Scientist: The target is a GTP cyclohydrolase I domain-containing protein from Bacteria candidate phyla.

Target sequence: MKNKVDIISIDFKVSGTRIFIPFKAVCSVTDKEFSGEVVVEYIPKNKAVEYVDMERVVNEIASGKTTAEKLANNIYLTVKRSIIPKYLKVTIDVKHSKAHRPVQVWIESN

Starting minibinder: DPKLERLRYYRRNSPVFRDWFRKVYGDEIAKYMGQGLSQDEAEEKVFEETVPEWTQESKQVVIDWVEQN

Modelled complex:
């Protein structure tokens, strides 16, 4: 299944998970590289993402031309449907861009 | 709940939904099959124990995924 993260079932309490994944992408508007860190934060219900596969999937999503907003949205939707968490926040922390100062873009569950 | 009803329809009629559901809830389905339920019976039982409790956002995310694929 395309854009599916491997998952692990958990039958004990985990109060939260925060995963830091370096990324590099090409901006679909400027055709210039931007890079930084994806931060995936969630409170699991009974499933967790497998960390190595989460990095693979982030890199796959980032490999096409995109924007920070689209990158955030695609990662958010992928994690949401893979583990159905109690809470999810995906942050794209853009540390390096020739066009502007560092910015953060995030999507957070209600 | 209209979103729940739509997901019930997809469980019965969408291979995309069924393949996704089996991957996410494989462990739970296998547990019920080990207790003697058929695969379809186990899938329905897991569905009815989990999906009604999802948030409206979670239901919509999965609905959109099924409809896009």
């Amino acid at each position: 299944m395309k854009n599916k993260v491997d998952i692990i079932s958990i039958d004990f309490k985990v109060s939260g998970t925060r995963i830091f994944i370096p990324f590099k992408a090409v901006c679909s508007v400027t055709d210039k590289e931007f890079s930084g860190e994806v931060v995936v934060e969630y409170i699991p219900k009974n499933k967790a993402v497998e960390y190595v596969d989460m990095e693979r999937v982030v890199n796959e999503i980032a490999s096409g031309k995109t924007t920070a907003e689209k990158l955030a949205n695609n990662i958010y939707l992928t994690v949401k449907r893979s583990i159905i968490p109690k809470y999810l926040k995906v942050t794209i922390d853009v540390k390096h861009s020739k066009a502007h100062r560092p910015v953060q873009v995030w999507i957070e569950s209600n | 709940d209209p979103k729940l009803e739509r997901l019930r329809y997809y469980r019965r009629n969408s291979p995309v939904f069924r393949d996704w559901f089996r991957k996410v809830y494989g462990d739970e389905i296998a547990k019920y099959m080990g207790q003697g339920l058929s695969q379809d019976e186990a899938e329905e039982k897991v569905f009815e124990e989990t999906v009604p409790e999802w948030t409206q956002e979670s239901k919509q995310v999965v609905i959109d995924w099924v409809e896009q694929n």

All structures and binding outcomes here are predicted, not measured.

Is W65Q in the binder a neutral mutation as far as binding goes?

Colleague: No, it's predicted to be highly detrimental. The binder's Trp65, on helix 4, rests against target Met1 and Arg81. With glutamine, no reliable complex emerges, suggesting that this patch needs a broad, largely nonpolar side chain. The starting design remains the template.

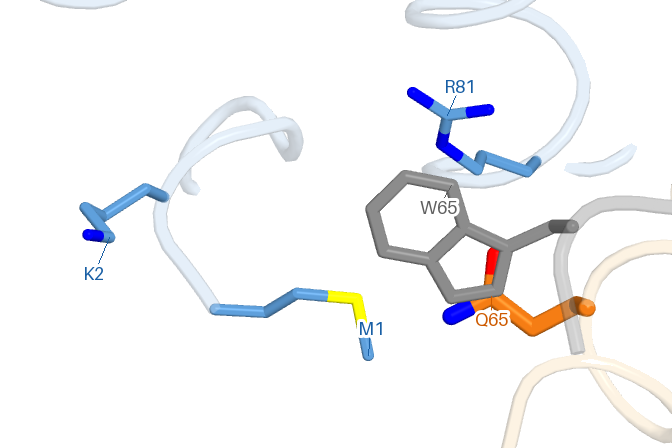
W65Q is shown near target Met1, Lys2 and Arg81, with the old side chain gray, the new one orange and target residues blue. Throughout, dashed lines are the polar contacts of just the one model drawn; the text follows the consensus of the predictions, so the two can differ.

Scientist: Would W20Q+V24F+W54M+V61Y bind any differently from the template?

Colleague: Yes, far more weakly, by prediction. In the template, Trp20 meets target Met1 and Arg81, Val24's backbone hydrogen-bonds to target Lys47, Trp54 touches target Ile84, and Val61 sits against target Leu77 and Lys80. The variant has no dependable placement, and no single mutation can be blamed.

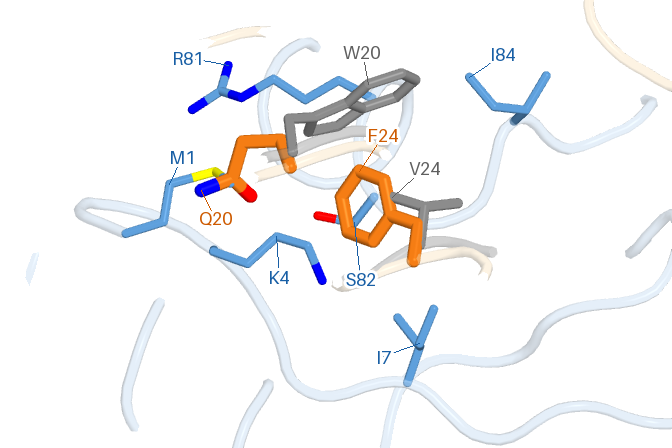
V24F and W20Q are overlaid on the template's pose near target Met1, Ile7, Arg81 and Ser82.

Scientist: Does V24T+V61Y hold on more tightly?

Colleague: Seemingly not; its predicted grip loosens greatly, and its position becomes uncertain. Tyrosine may crowd target Leu77 and Lys80, though threonine's added polarity could also matter.

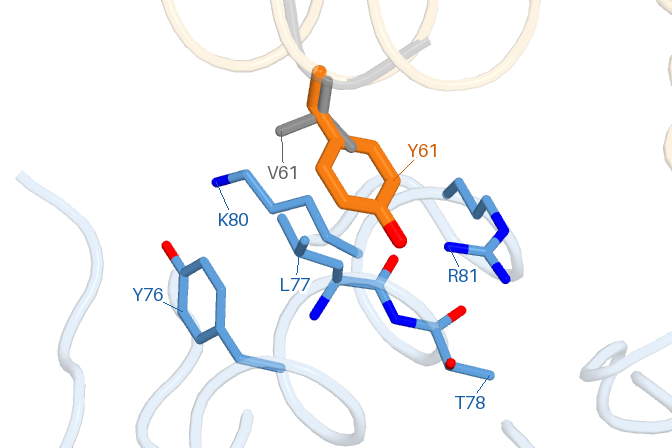
V61Y is overlaid on the template's pose near target Leu77, Lys80 and Arg81.

Scientist: Is D27G neutral for binding?

Colleague: No, it's computed to be detrimental. The binder's Asp27 hydrogen-bonds to Ser9 on a target strand. Glycine loses that bond and may also loosen helix 2. New packing between binder Val24 and target Lys47 apparently doesn't compensate.

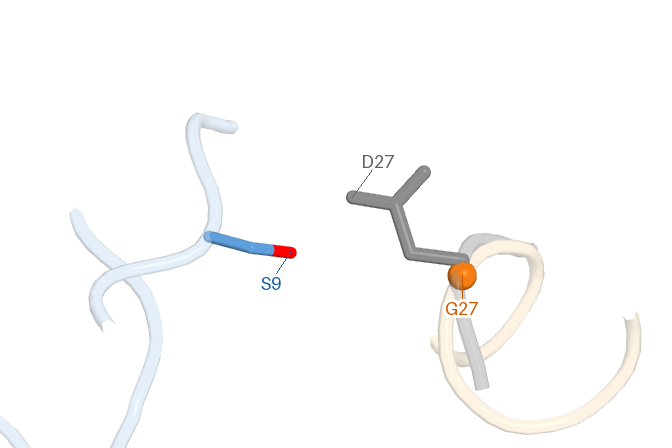
D27G is shown beside target Ser9.

Scientist: Would D27N change how the binder binds?

Colleague: Yes, it's expected to bind more weakly. Asparagine keeps the hydrogen bond to target Ser9, so that bond alone seems insufficient. Both replacements remove a negative charge, which may be valuable against this lysine-rich site.

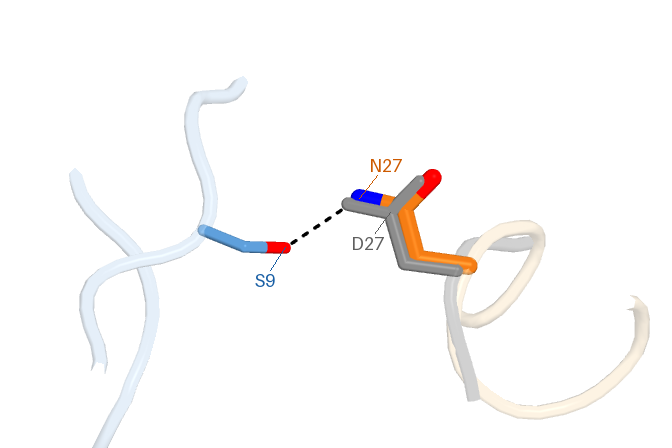
D27N is shown beside target Ser9.

Scientist: Does D19E+V61K grip more tightly?

Colleague: Seemingly not; the modelled hold is far looser, with no trustworthy pose. Binder Asp19 only grazes target Met1 in the template. Lysine at 61 would bring positive charge near target Lys80 and Arg81, a plausible cause that this pair doesn't isolate.

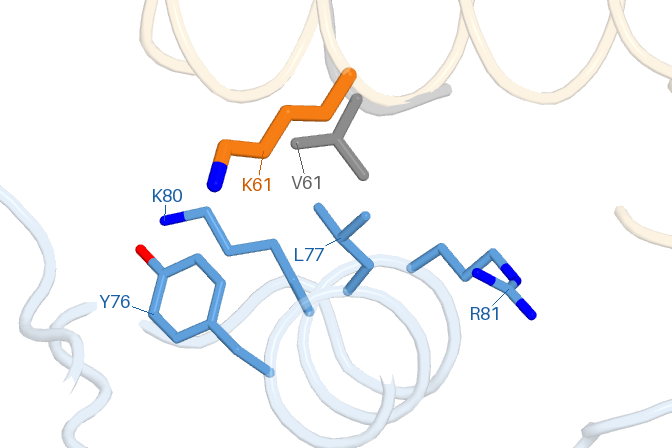
V61K is overlaid on the template's pose near target Leu77, Lys80 and Arg81.

Scientist: Is K23H a neutral mutation?

Colleague: No, it's predicted to be beneficial. Histidine keeps the packing against target Lys4 and adds a hydrogen bond to the backbone of target Val5. Binder Asp19 also gains a salt bridge to Lys4. The new bonds and reduced repulsion between lysines probably help. This becomes the template.

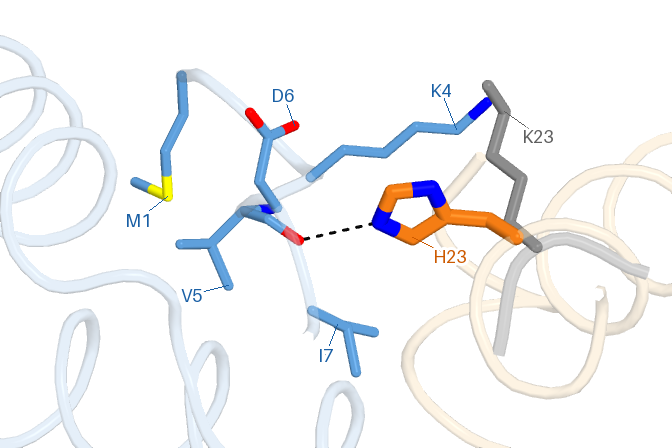
K23H is shown with target Lys4, Val5 and Asp6.

Scientist: Would V61E bind any differently from that template?

Colleague: Yes, much more weakly in the prediction, which finds no convincing arrangement. Although glutamate might seem to complement target Lys80, valine packs against both that residue and target Leu77. The spot appears to need hydrophobic contact, which a lysine's carbon stem can accept.

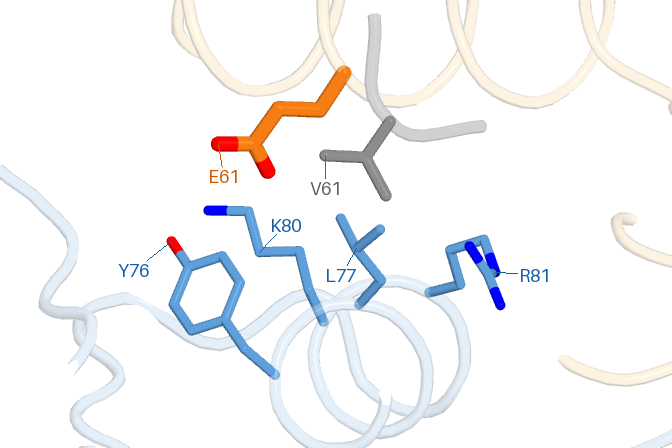
V61E is shown with target Leu77, Lys80 and Arg81.

Scientist: Does D19E+V24L hold the target more tightly?

Colleague: Seemingly yes, as modelled. Leu24 keeps the backbone hydrogen bond to target Lys47 and trades packing against target Ile7 and Ser82 for Lys47 and Ile83. Glu19 gives up the salt bridge to target Lys4 and just brushes Met1. Binder Glu57 and Ser58 gain packing against target Tyr76 and Ile84, respectively. Better packing may outweigh the lost bridge, and both mutations enter the template.

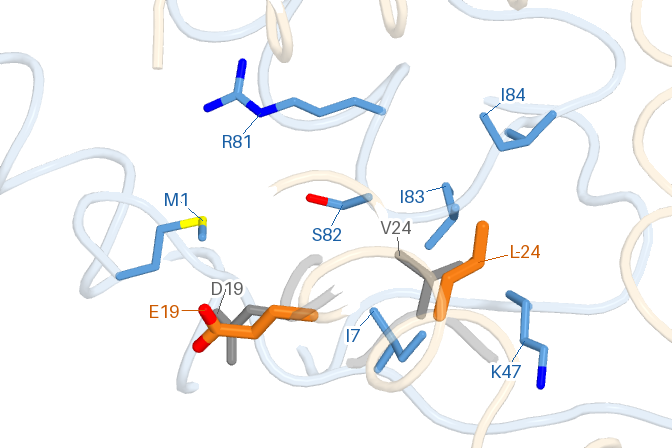
V24L and D19E are shown with target Met1, Ile7, Lys47, Ser82 and Ile83.

Scientist: Is E19Q+H23E+L24I+E53K neutral for binding?

Colleague: No, it's predicted to be very harmful, and the binder shifts. Glu23 still touches target Lys4 but loses the bond to Val5. Ile24 packs against target Lys4 and Ser82 instead of Lys47 and Ile83, and binder Ser58 leaves target Ile84. Gln19 has no lasting contact, and Lys53 only skims target Lys45. Any of these could contribute.

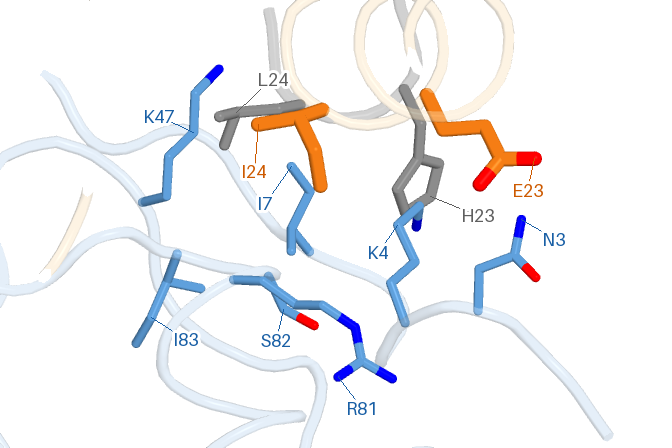
L24I and H23E are shown with target Lys4, Lys47, Ser82 and Ile83.

Scientist: Would Y25Q+E28N alter binding?

Colleague: Yes, it's computed to be far weaker. Binder Tyr25 lies against target Lys47 while Glu28 pairs with its charge. Gln25 scarcely reaches that lysine, and Asn28 merely grazes target Asn46. Binder Asp27 picks up a salt bridge to Lys47, but this apparently can't replace the ring and acid together.

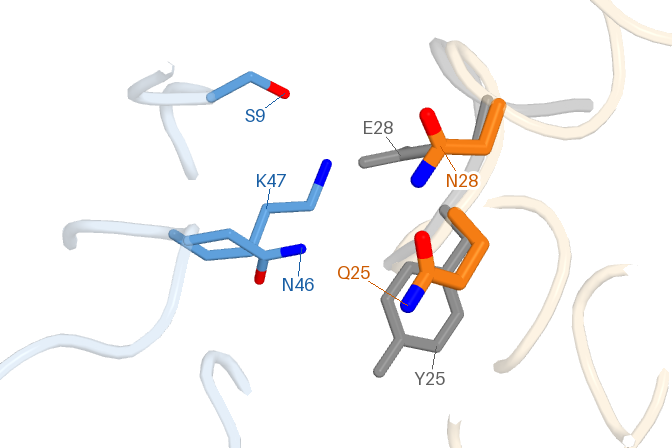
E28N and Y25Q are shown with target Ser9, Asn46 and Lys47.

Scientist: Does L24N+I29L+W54F+S58D hold on more tightly?

Colleague: Seemingly not; its predicted grip is much looser. Asn24 hydrogen-bonds to the target backbone at Arg81 and Ser82 but loses leucine's packing partners. Binder Trp20 and Glu57 also lose packing against target Arg81 and Tyr76. Phe54 still meets target Ile84, Asp58 adds a salt bridge to target Lys80, and Leu29 makes no stable contact. The added polar bonds may not repay the lost packing.

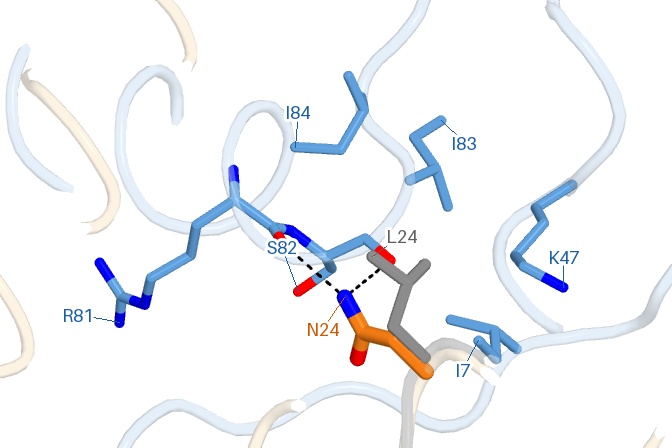
L24N is shown with target Lys47, Arg81, Ser82 and Ile83.

Scientist: Is E19D+E53F a neutral change?

Colleague: Yes, essentially neutral by prediction. Binder position 19 loses only a faint touch on target Met1, and position 53 has no persistent contact before or after. The template stays.

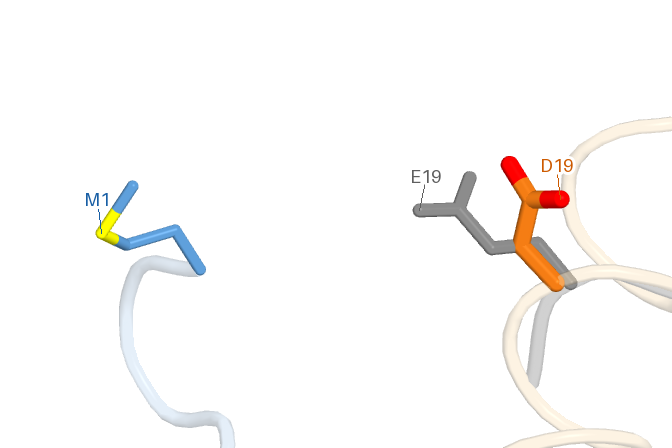
E19D is shown near target Met1.

Scientist: Would W20Y+T50I+V61I+W65F bind any differently?

Colleague: No, the modelled binding is about the same. Tyr20 preserves tryptophan's packing and hydrogen bond at target Arg81, and Ile61 preserves valine's contacts. Phe65 keeps target Arg81 but loses Met1, Ile50 has no regular partner, and binder Leu24 loses target Ile83. These substitutions seem tolerated together, but aren't carried forward.

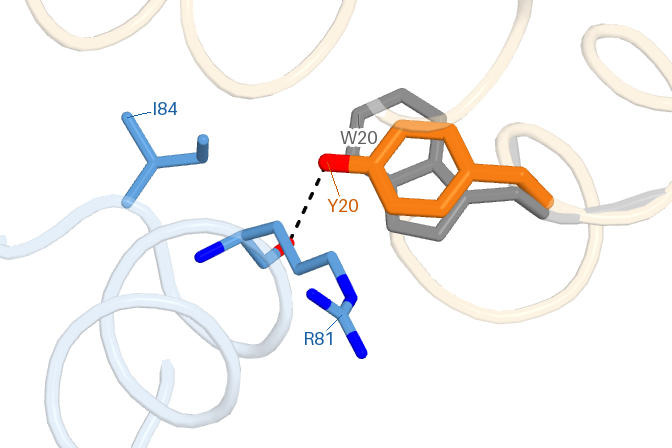
W20Y is shown with target Arg81 and Ile84.

Scientist: Does W20Y+V46A+S58D+V61I grip more tightly?

Colleague: Seemingly yes, in the prediction. Asp58 keeps serine's contact with target Ile84 and adds packing and a salt bridge with Lys80. Tyr20 and Ile61 retain their predecessors' contacts, while Ala46 makes no steady one. Binder Leu24 and Glu57 lose packing against target Ile83 and Lys80. The new bridge is a plausible reason, but S58D also appears in a much poorer variant, and no trial isolates it. All four mutations join the template.

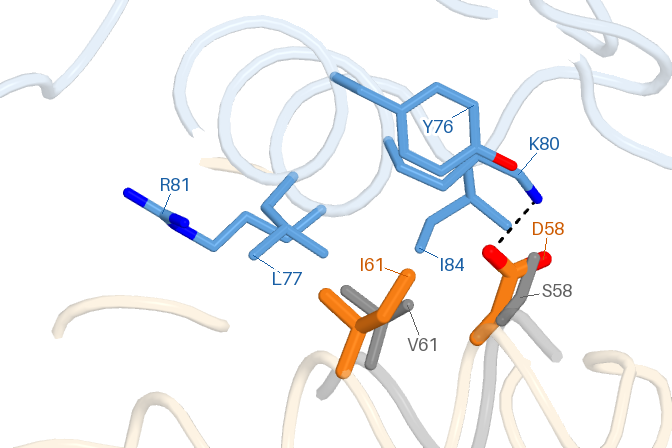
V61I and S58D are shown with target Leu77, Lys80 and Ile84.

Scientist: Is E28D+I61L neutral as far as binding goes?

Colleague: No, it's predicted to be strongly detrimental. Asp28 keeps the salt bridge to target Lys47, and Leu61 touches target Arg81 as well as Leu77 and Lys80. Packing against Lys80 passes from binder Asp58 to Glu57. These contacts don't explain so large a drop.

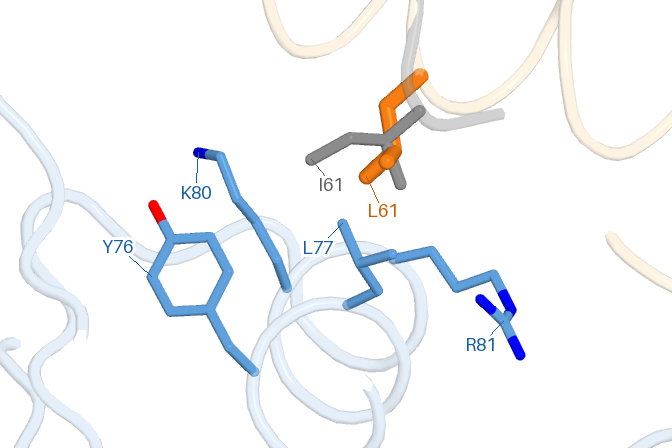
I61L is shown with target Leu77, Lys80 and Arg81.

Scientist: Which design comes out best overall?

Colleague: The one carrying D19E+W20Y+K23H+V24L+V46A+S58D+V61I, predicted to bind far better than the start and in a confident pose: DPKLERLRYYRRNSPVFREYFRHLYGDEIAKYMGQGLSQDEAEEKAFEETVPEWTQEDKQIVIDWVEQN

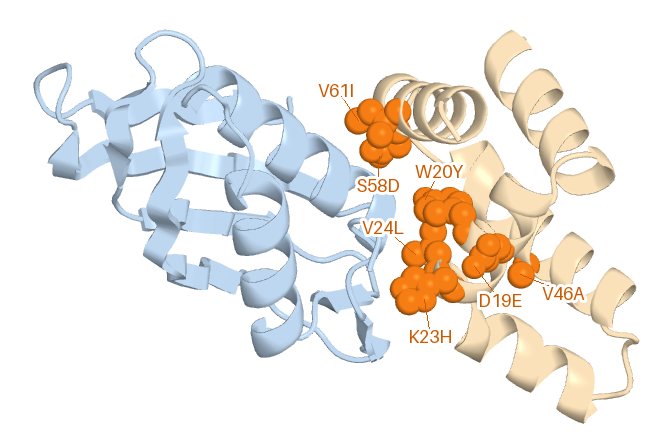
The final complex is shown with the target pale blue, the binder pale orange and side chains that differ from the start as orange spheres.

Scientist: What does this target want from a binder?

Colleague: The predictions favor nonpolar packing against its lysines and arginine, with acids nearby. On binder helix 2, that means tyrosine or tryptophan at 20 for target Arg81, His23 for target Lys4 and Val5, and Asp27 for target Ser9. Binder Leu24, Tyr25 and Glu28 gather around target Lys47.

The binder's loop residue Trp54 covers target Ile84. On helix 4, the predictions favor acids at 57 and 58 for target Lys80, valine or isoleucine at 61 for target Leu77 and Lys80, and an aromatic ring at 65 for target Arg81.

They argue against removing the charge at binder position 27, or placing glutamate at 61 or glutamine at 65. With less certainty, since the mutations come in groups, they also disfavor polar residues at 24, replacing Tyr25 or Glu28, and lysine, tyrosine or even leucine at 61.